# Shaping a nanobody against ribosome hibernation promoting factor

The target is bacterial ribosome hibernation promoting factor, a protein that helps keep idle ribosomes dormant. The site spans two helices and their adjoining loops.

Target sequence: MVQSRVVNLNITFRNTESTEAIKTYAQEKISNCLKKYIHHDVEVYLVLLIEKNRHIADISFHVDGADFTCKEESENLYASIDKLVSALGNQMRKHKEKLTSHHAQR

Starting nanobody sequence: QVQLQESGGGLVQAGGSLRLSCTVSGRTSSYDAIGWFRQAAGKGREFVAAMLWKTGFTYHTDSVKGRFTISKDSAKNTMYLQMNSLKPEDTAVYYCAHENLGNGNFKAESFGNWGQGTQVTVSS

In silico complex, binder last:
Amino acid sequence: MVQSRVVNLNITFRNTESTEAIKTYAQEKISNCLKKYIHHDVEVYLVLLIEKNRHIADISFHVDGADFTCKEESENLYASIDKLVSALGNQMRKHKEKLTSHHAQR
Amino acid sequence: QVQLQESGGGLVQAGGSLRLSCTVSGRTSSYDAIGWFRQAAGKGREFVAAMLWKTGFTYHTDSVKGRFTISKDSAKNTMYLQMNSLKPEDTAVYYCAHENLGNGNFKAESFGNWGQGTQVTVSS
Repeated sequence: MVQSRVVNLNITFRNTESTEAIKTYAQEKISNCLKKYIHHDVEVYLVLLIEKNRHIADISFHVDGADFTCKEESENLYASIDKLVSALGNQMRKHKEKLTSHHAQR
Repeated sequence: QVQLQESGGGLVQAGGSLRLSCTVSGRTSSYDAIGWFRQAAGKGREFVAAMLWKTGFTYHTDSVKGRFTISKDSAKNTMYLQMNSLKPEDTAVYYCAHENLGNGNFKAESFGNWGQGTQVTVSS
């Protein structure tokens, strides 16, 4: 049965172990960010990668005719997800402001 | 260097409740993992629940979800494990543990600092 969902998050782990805790963290943070801007199902792709001390979170998706990508890194994967969500939120807000400004001109 | 002190263990009847406490001292960062493990007689240490110390994120293993709740009192630097609807299979020594810059796997071998443990015994 389909629940009301905005985000179908597909996570790829590279050079690090997949865990339910980090999947849960990513799902909560990304869904909470995107549900403010997207009101229908969307396929979202997240890559979590560790290279030496670089902990990288890299997200991409296509929605409403636009491509969104964002990549952040930090000292651990949880921190990188937080940085990613902050940067993504800024992109989504700016996109929404453009649409709202265009609407107001009508 | 982080130091951990557990308390609150004891004997309780099945269906009862206990609250464990873990006082955390020393320097911590926001993404350090602090959590609860348990070890039944003759078995390895099993993950129960953890938090990323200053972020508010908590995670519970499936077998205790809905019955146990991890929480924190930041003013007292104390983590709690509220254990409700206790079952005999919850009988174990419960340990508080800390991992610097938690990597999110919540495996016992990743935690470098451990308390001395507190015994919880659930009688049928």

On the target, one side of the site runs from Glu17 to Glu28 and the other from Glu75 to Asp82. Residues are numbered sequentially along each chain, without an antibody scheme. Every structure and binding outcome here is a computational estimate, and none has been measured. Each candidate is made from, and compared with, the parent sequence, meaning the best design up to that point.

## CDR2 and the middle of CDR3

The binder's Tyr59, in CDR2, rests against the target's Glu20, Ala21 and Thr24. Is there any binding penalty from Tyr59Lys? Yes, a large one is predicted, and the candidate has no reliable placement on the target. Lysine could in principle pair with Glu20, but a flexible, charged chain is probably a poor replacement for a broad ring lying on a helix.

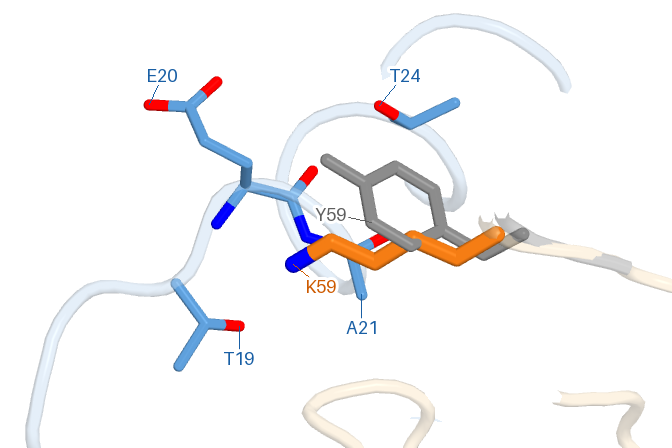
Tyr59Lys, laid onto the parent's pose, near target Glu20, Ala21 and Thr24, with the old side chain gray, the new one orange and target residues blue. In every panel, a dashed line is a polar contact in that particular model; the discussion ignores those that don't recur across predictions.

Suppose Tyr59Ala removes that ring while Gly102Asn replaces a CDR3 glycine that grazes the target's Asn76 and Tyr78. What happens to binding? It is predicted to weaken. Ala59 makes no lasting contact, and Asn102 only brushes Asn76. The missing ring is a plausible cause, though the two substitutions cannot be separated here.

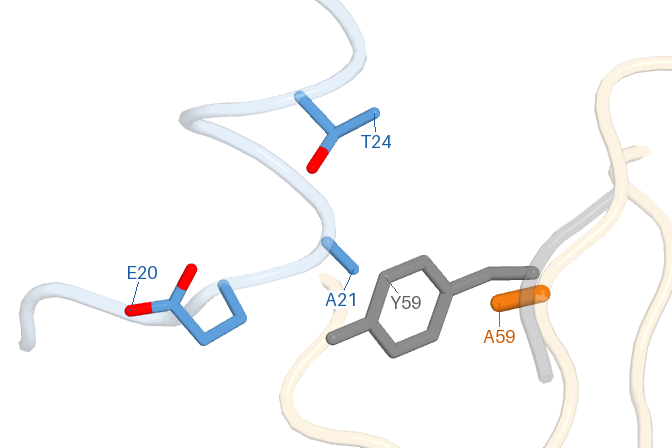
Tyr59Ala beside target Glu20, Ala21 and Thr24.

The binder's Thr55, in CDR2, has no consistent target contact, and Gly102 has only its light touch. Would Thr55Arg with Gly102His tighten or loosen the grip? Tighten it, the prediction says, and this candidate becomes the parent sequence. Arg55 forms a salt bridge with the target's Asp82. His102 hydrogen-bonds to Asn76 through its backbone, and both leans on and hydrogen-bonds to Tyr78. The binder's Phe57 and Leu101 also gain contact with Ala21 and Asn76, respectively. Either substitution, or both, could be responsible.

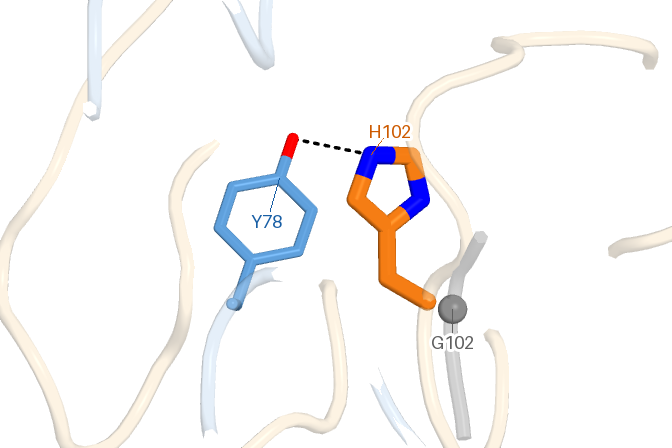
Gly102His beside target Tyr78.

## CDR1 and CDR3 across the site

In CDR1, the binder's Tyr31 lies against the target's Tyr78, Ala79 and Asp82, and hydrogen-bonds to Asp82. Does Tyr31Lys carry a binding penalty? A heavy one is predicted, with no dependable docked arrangement. A positive charge near Asp82 apparently cannot replace a rigid ring that covers the helix while positioning a hydrogen bond.

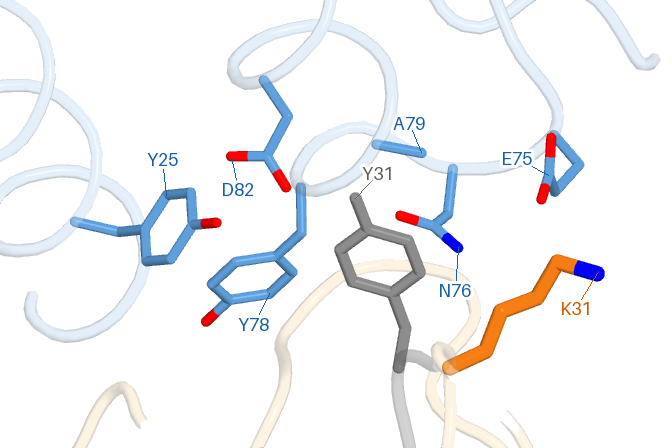
Tyr31Lys near target Tyr78, Ala79 and Asp82.

The binder's Asn105, in CDR3, skims the target's Glu17 and Thr19. Suppose Asn105Leu is introduced: how does binding respond? Little change is expected, so the parent sequence stays. Leucine sits more fully against both residues, but a greasy side chain may earn little on such a polar loop.

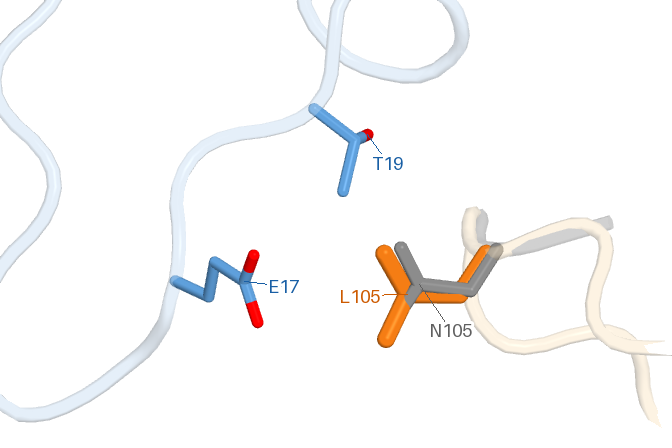
Asn105Leu beside target Glu17 and Thr19.

The binder's His102 has its backbone bond to the target's Asn76, plus packing and a hydrogen bond with Tyr78. Would His102Tyr tighten or loosen the hold? Loosen it, by the prediction. Tyr102 keeps the backbone bond and the packing but loses the bond to Tyr78. Nearby, the binder's Asn103 gains hydrogen bonds to the target's His55 and Leu77 backbone, and Tyr31 reaches Asn76. The larger ring may shift the loop into a less favorable fit despite these additions.

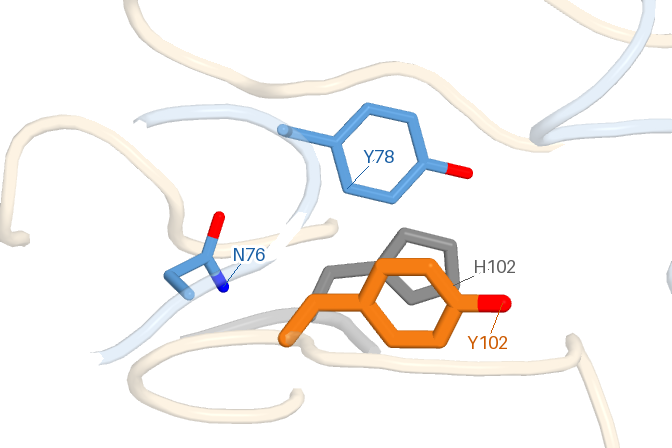
His102Tyr beside target Asn76 and Tyr78.

Is there a binding cost to Tyr31Trp, which enlarges the binder's ring beside the target's Tyr78, Ala79 and Asp82? Yes, a penalty is predicted. Trp31 hydrogen-bonds to Glu75 and lies against Glu75, Asn76, Tyr78 and Ala79, but lets go of Asp82. The backbone bond from the binder's His102 to Asn76 also disappears. Tryptophan seems to trade well-placed interactions for less useful ones.

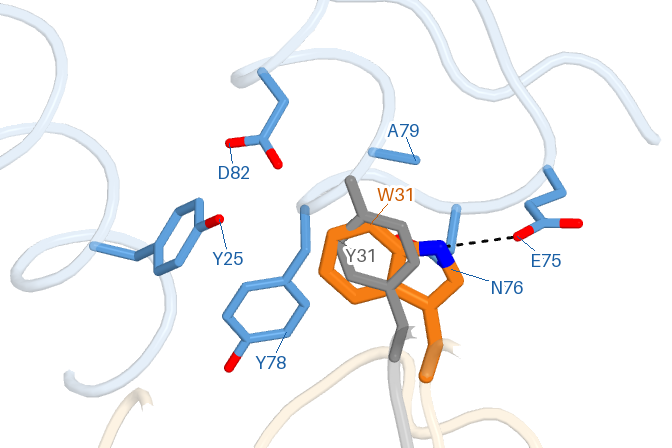
Tyr31Trp among target Glu75, Asn76, Tyr78, Ala79 and Asp82.

The binder's Phe106, in CDR3, covers the target's Ala21. What would happen to binding with Phe106Trp? It would probably weaken. Trp106 still meets only Ala21, so the contacts do not explain the decline. The extra bulk may simply be awkward to accommodate.

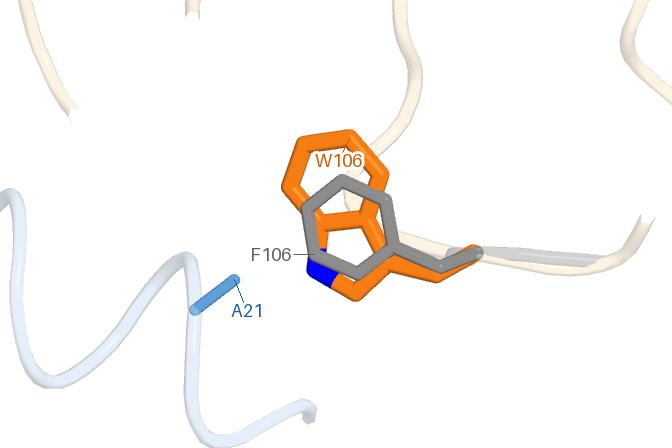
Phe106Trp beside target Ala21.

Tyr31Phe removes just the hydroxyl from the binder tyrosine that contacts the target's Tyr78, Ala79 and Asp82. Does the grip tighten or loosen? It is predicted to loosen sharply. Phe31 touches Asn76, Tyr78 and Ala79 but no longer engages Asp82, while the Phe57 contact with Ala21 and the Leu101 contact with Asn76 are lost. So large an effect from one oxygen suggests that the hydrogen bond to Asp82 helps seat the whole nanobody.

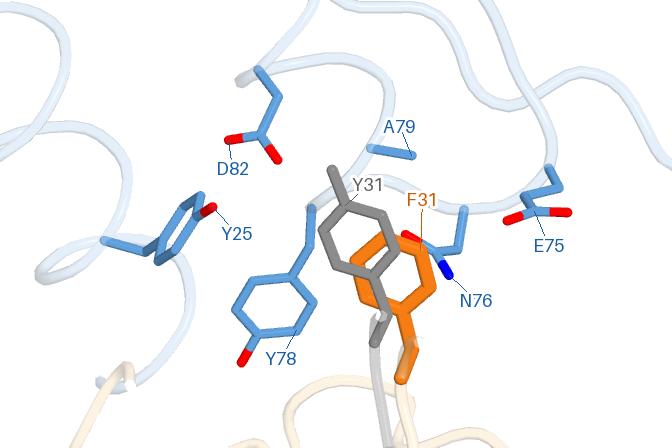
Tyr31Phe near target Asn76, Tyr78, Ala79 and Asp82.

## The aromatic positions facing the helices

The binder's Phe57, in CDR2, spans the target's Ala21, Thr24, Tyr25, Glu28 and Tyr78. Any binding penalty from Phe57Val? Yes, the model predicts one. Val57 reaches only Tyr25, and the binder's Tyr59 loses touch with Glu20. Valine is hydrophobic too, but appears too short to bridge the helices.

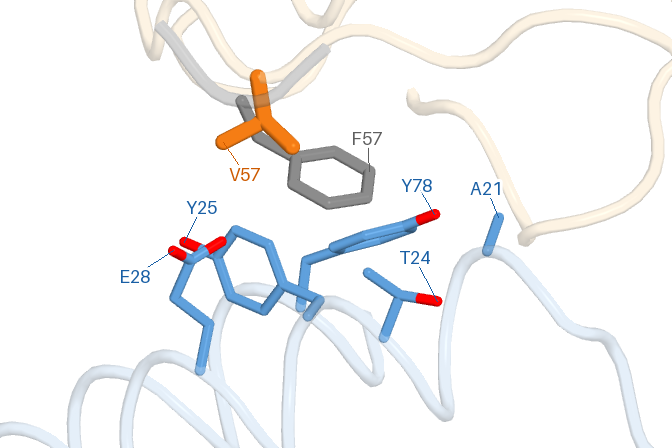
Phe57Val near target Ala21, Thr24, Tyr25, Glu28 and Tyr78.

Suppose Tyr31Gly strips away the binder side chain that meets the target's Tyr78, Ala79 and Asp82. What becomes of binding? It is expected to weaken greatly, and no convincing complex emerges. Glycine offers neither ring nor hydroxyl, and may also make CDR1 floppier.

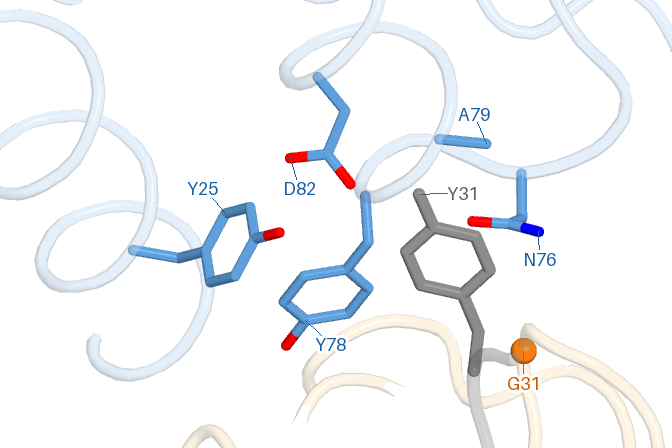
Tyr31Gly near target Tyr78, Ala79 and Asp82.

Phe57Tyr adds a hydroxyl to the binder ring that stretches from the target's Ala21, Thr24, Tyr25 and Glu28 across to Tyr78. Is the grip tighter or looser? Looser, in the prediction. Tyr57 retains only Thr24 and Tyr25, and the binder's Leu101 leaves Asn76. The hydroxyl finds no hydrogen-bond partner on the target and may push the ring out of place.

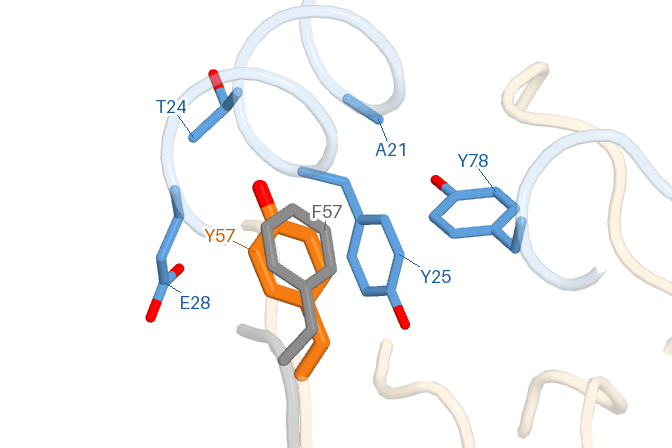
Phe57Tyr near target Ala21, Thr24, Tyr25, Glu28 and Tyr78.

Does binding pay a price for Tyr31Leu, which puts an aliphatic chain where the binder meets the target's Tyr78, Ala79 and Asp82? Yes, a steep one is predicted. Leu31 touches only Asn76, which the binder's Leu101 no longer reaches. Hydrophobicity alone seems insufficient without tyrosine's length and hydrogen bond.

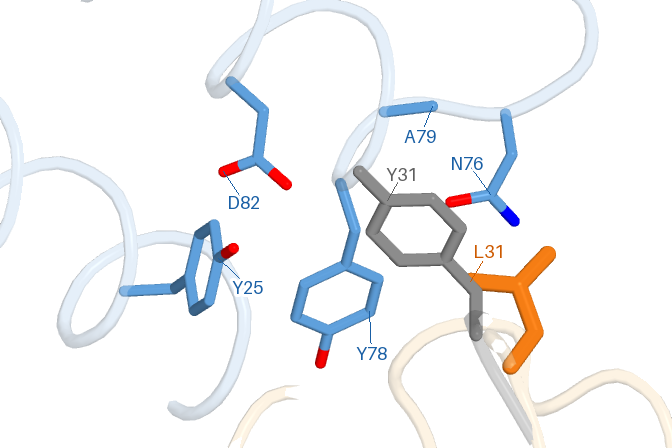
Tyr31Leu near target Asn76, Tyr78, Ala79 and Asp82.

Suppose Phe57Ile replaces the binder ring lying between the target's Tyr78 and the helix bearing Tyr25. How does binding fare? It is predicted to fall substantially, leaving the nanobody without a trustworthy position. A branched chain probably cannot match the flat ring's fit, although the contacts do not tell us why isoleucine fares worse than valine.

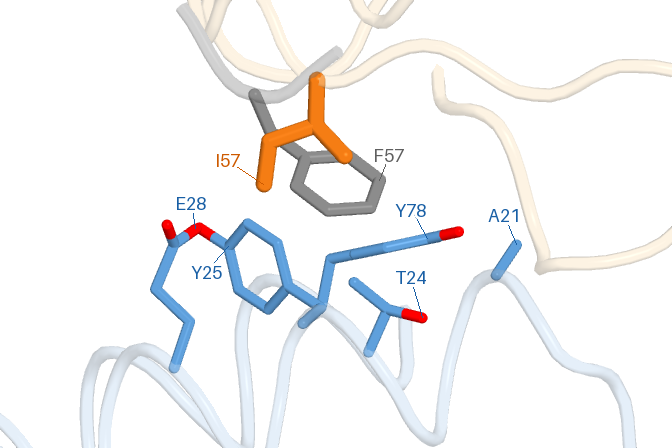
Phe57Ile near target Ala21, Thr24, Tyr25, Glu28 and Tyr78.

## The target's loops and Asp82

The binder's Gly104, in CDR3, lightly touches the target's Thr19, Ala21, Ile22 and Tyr78. Would Gly104Ile tighten or loosen the grip? Likely neither, by the prediction, and the parent sequence is kept. Ile104 meets Leu77 and forms a backbone hydrogen bond to Thr19. Elsewhere, the binder's Lys107 gains a salt bridge to Glu17 and Tyr31 reaches Asn76. However, Phe57 leaves Ala21, Leu101 leaves Asn76, and His102 loses its backbone bond. The gains and losses appear to cancel.

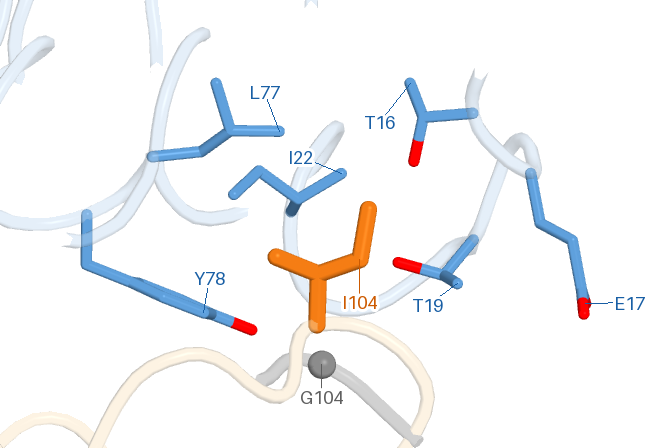
Gly104Ile among target Thr19, Ile22, Leu77 and Tyr78.

The binder's Arg55 forms a salt bridge with the target's Asp82. Is there a binding penalty from Arg55Ala? Yes, one is predicted. Ala55 has no persistent contact, and a new hydrogen bond from the binder's Asn105 to Glu17 does not compensate. Because only arginine is replaced, this candidate suggests that its long, charged side chain contributes in its own right.

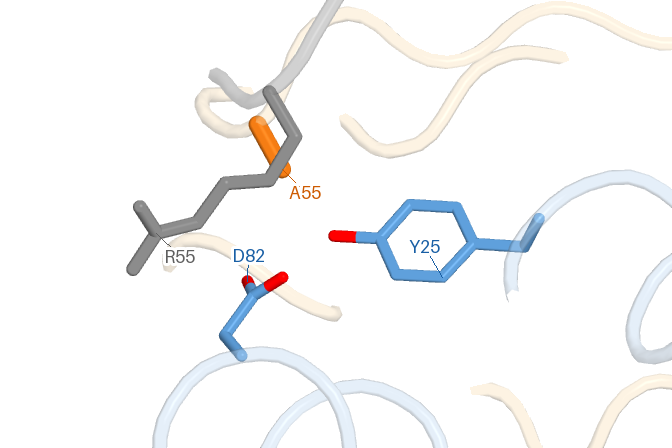
Arg55Ala near target Tyr25 and Asp82.

Suppose His102Ala trims the binder residue that hydrogen-bonds to the target's Asn76 and Tyr78 and leans on the latter. What happens to binding? It is predicted to improve, making this the new parent sequence. Ala102 keeps the backbone bond to Asn76 and still nestles against Tyr78, though the hydrogen bond to Tyr78 is gone. The binder's Lys107 pairs with Glu17, while Phe57 loses Ala21. With tyrosine worse than histidine and alanine better, a methyl group may be all this spot needs.

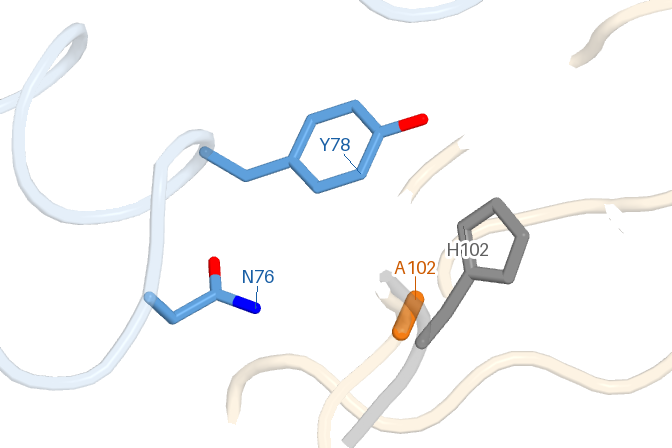
His102Ala beside target Asn76 and Tyr78.

The binder's Asn105 still only skims the target's Glu17 and Thr19. Would Asn105His tighten or loosen the hold? Tighten it, the model says, and the substitution is carried forward. His105 settles against both residues, even as the binder's Gly104 loses a backbone bond to Thr19 and Lys107 loses its salt bridge to Glu17. Leucine made the same contacts without a gain, so contacts alone do not explain this result. A polar ring may suit the loop better.

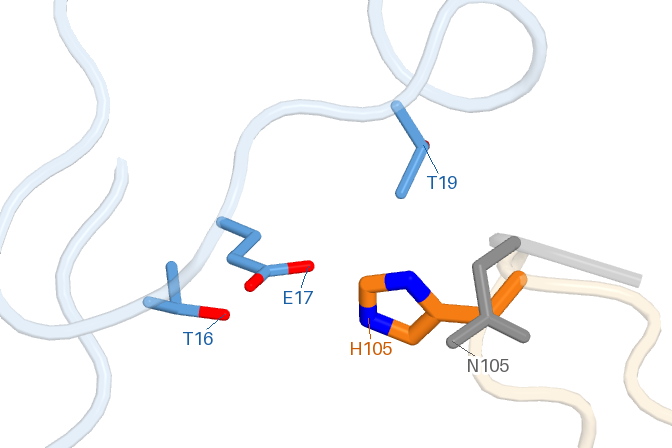
Asn105His beside target Glu17 and Thr19.

## What this target wants from a binder

The best design carries Thr55Arg, Gly102Ala and Asn105His. It is predicted to bind far better than the starting nanobody, with moderate confidence in the modelled interface.

Final nanobody sequence: QVQLQESGGGLVQAGGSLRLSCTVSGRTSSYDAIGWFRQAAGKGREFVAAMLWKRGFTYHTDSVKGRFTISKDSAKNTMYLQMNSLKPEDTAVYYCAHENLANGHFKAESFGNWGQGTQVTVSS

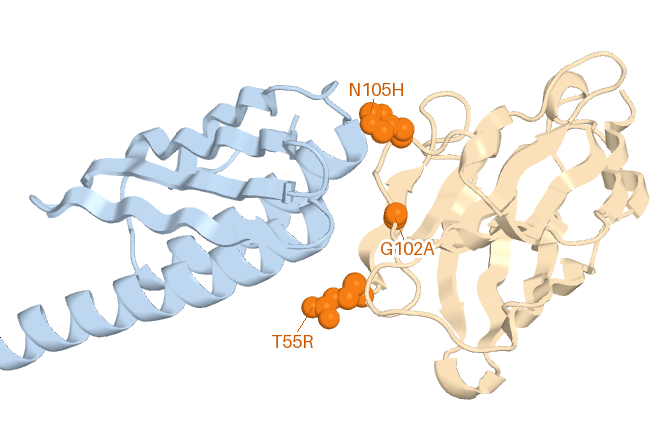
The final complex, with the target pale blue, the binder pale orange and the side chains that differ from the start as orange spheres.

The predictions favor two binder partners for the target's Asp82: tyrosine at 31, supplying both a ring and a hydrogen bond, and arginine at 55, supplying a salt bridge. Across the helices, they favor phenylalanine at 57 against Ala21, Thr24, Tyr25 and Tyr78, tyrosine at 59 against Glu20 and Ala21, and phenylalanine at 106 over Ala21. The binder's Leu52 and Leu101 also make contact, but are never varied.

In CDR3, the predictions prefer a small alanine at 102, beside the target's Asn76 and Tyr78, and a polar histidine at 105, against Glu17 and Thr19. They argue against trading the helix-facing rings for lysine or aliphatic side chains, removing the hydroxyl at 31, adding one at 57, or using bulkier rings at 31, 102 and 106. Extra hydrophobic bulk at 104 or 105 brings no clear predicted gain.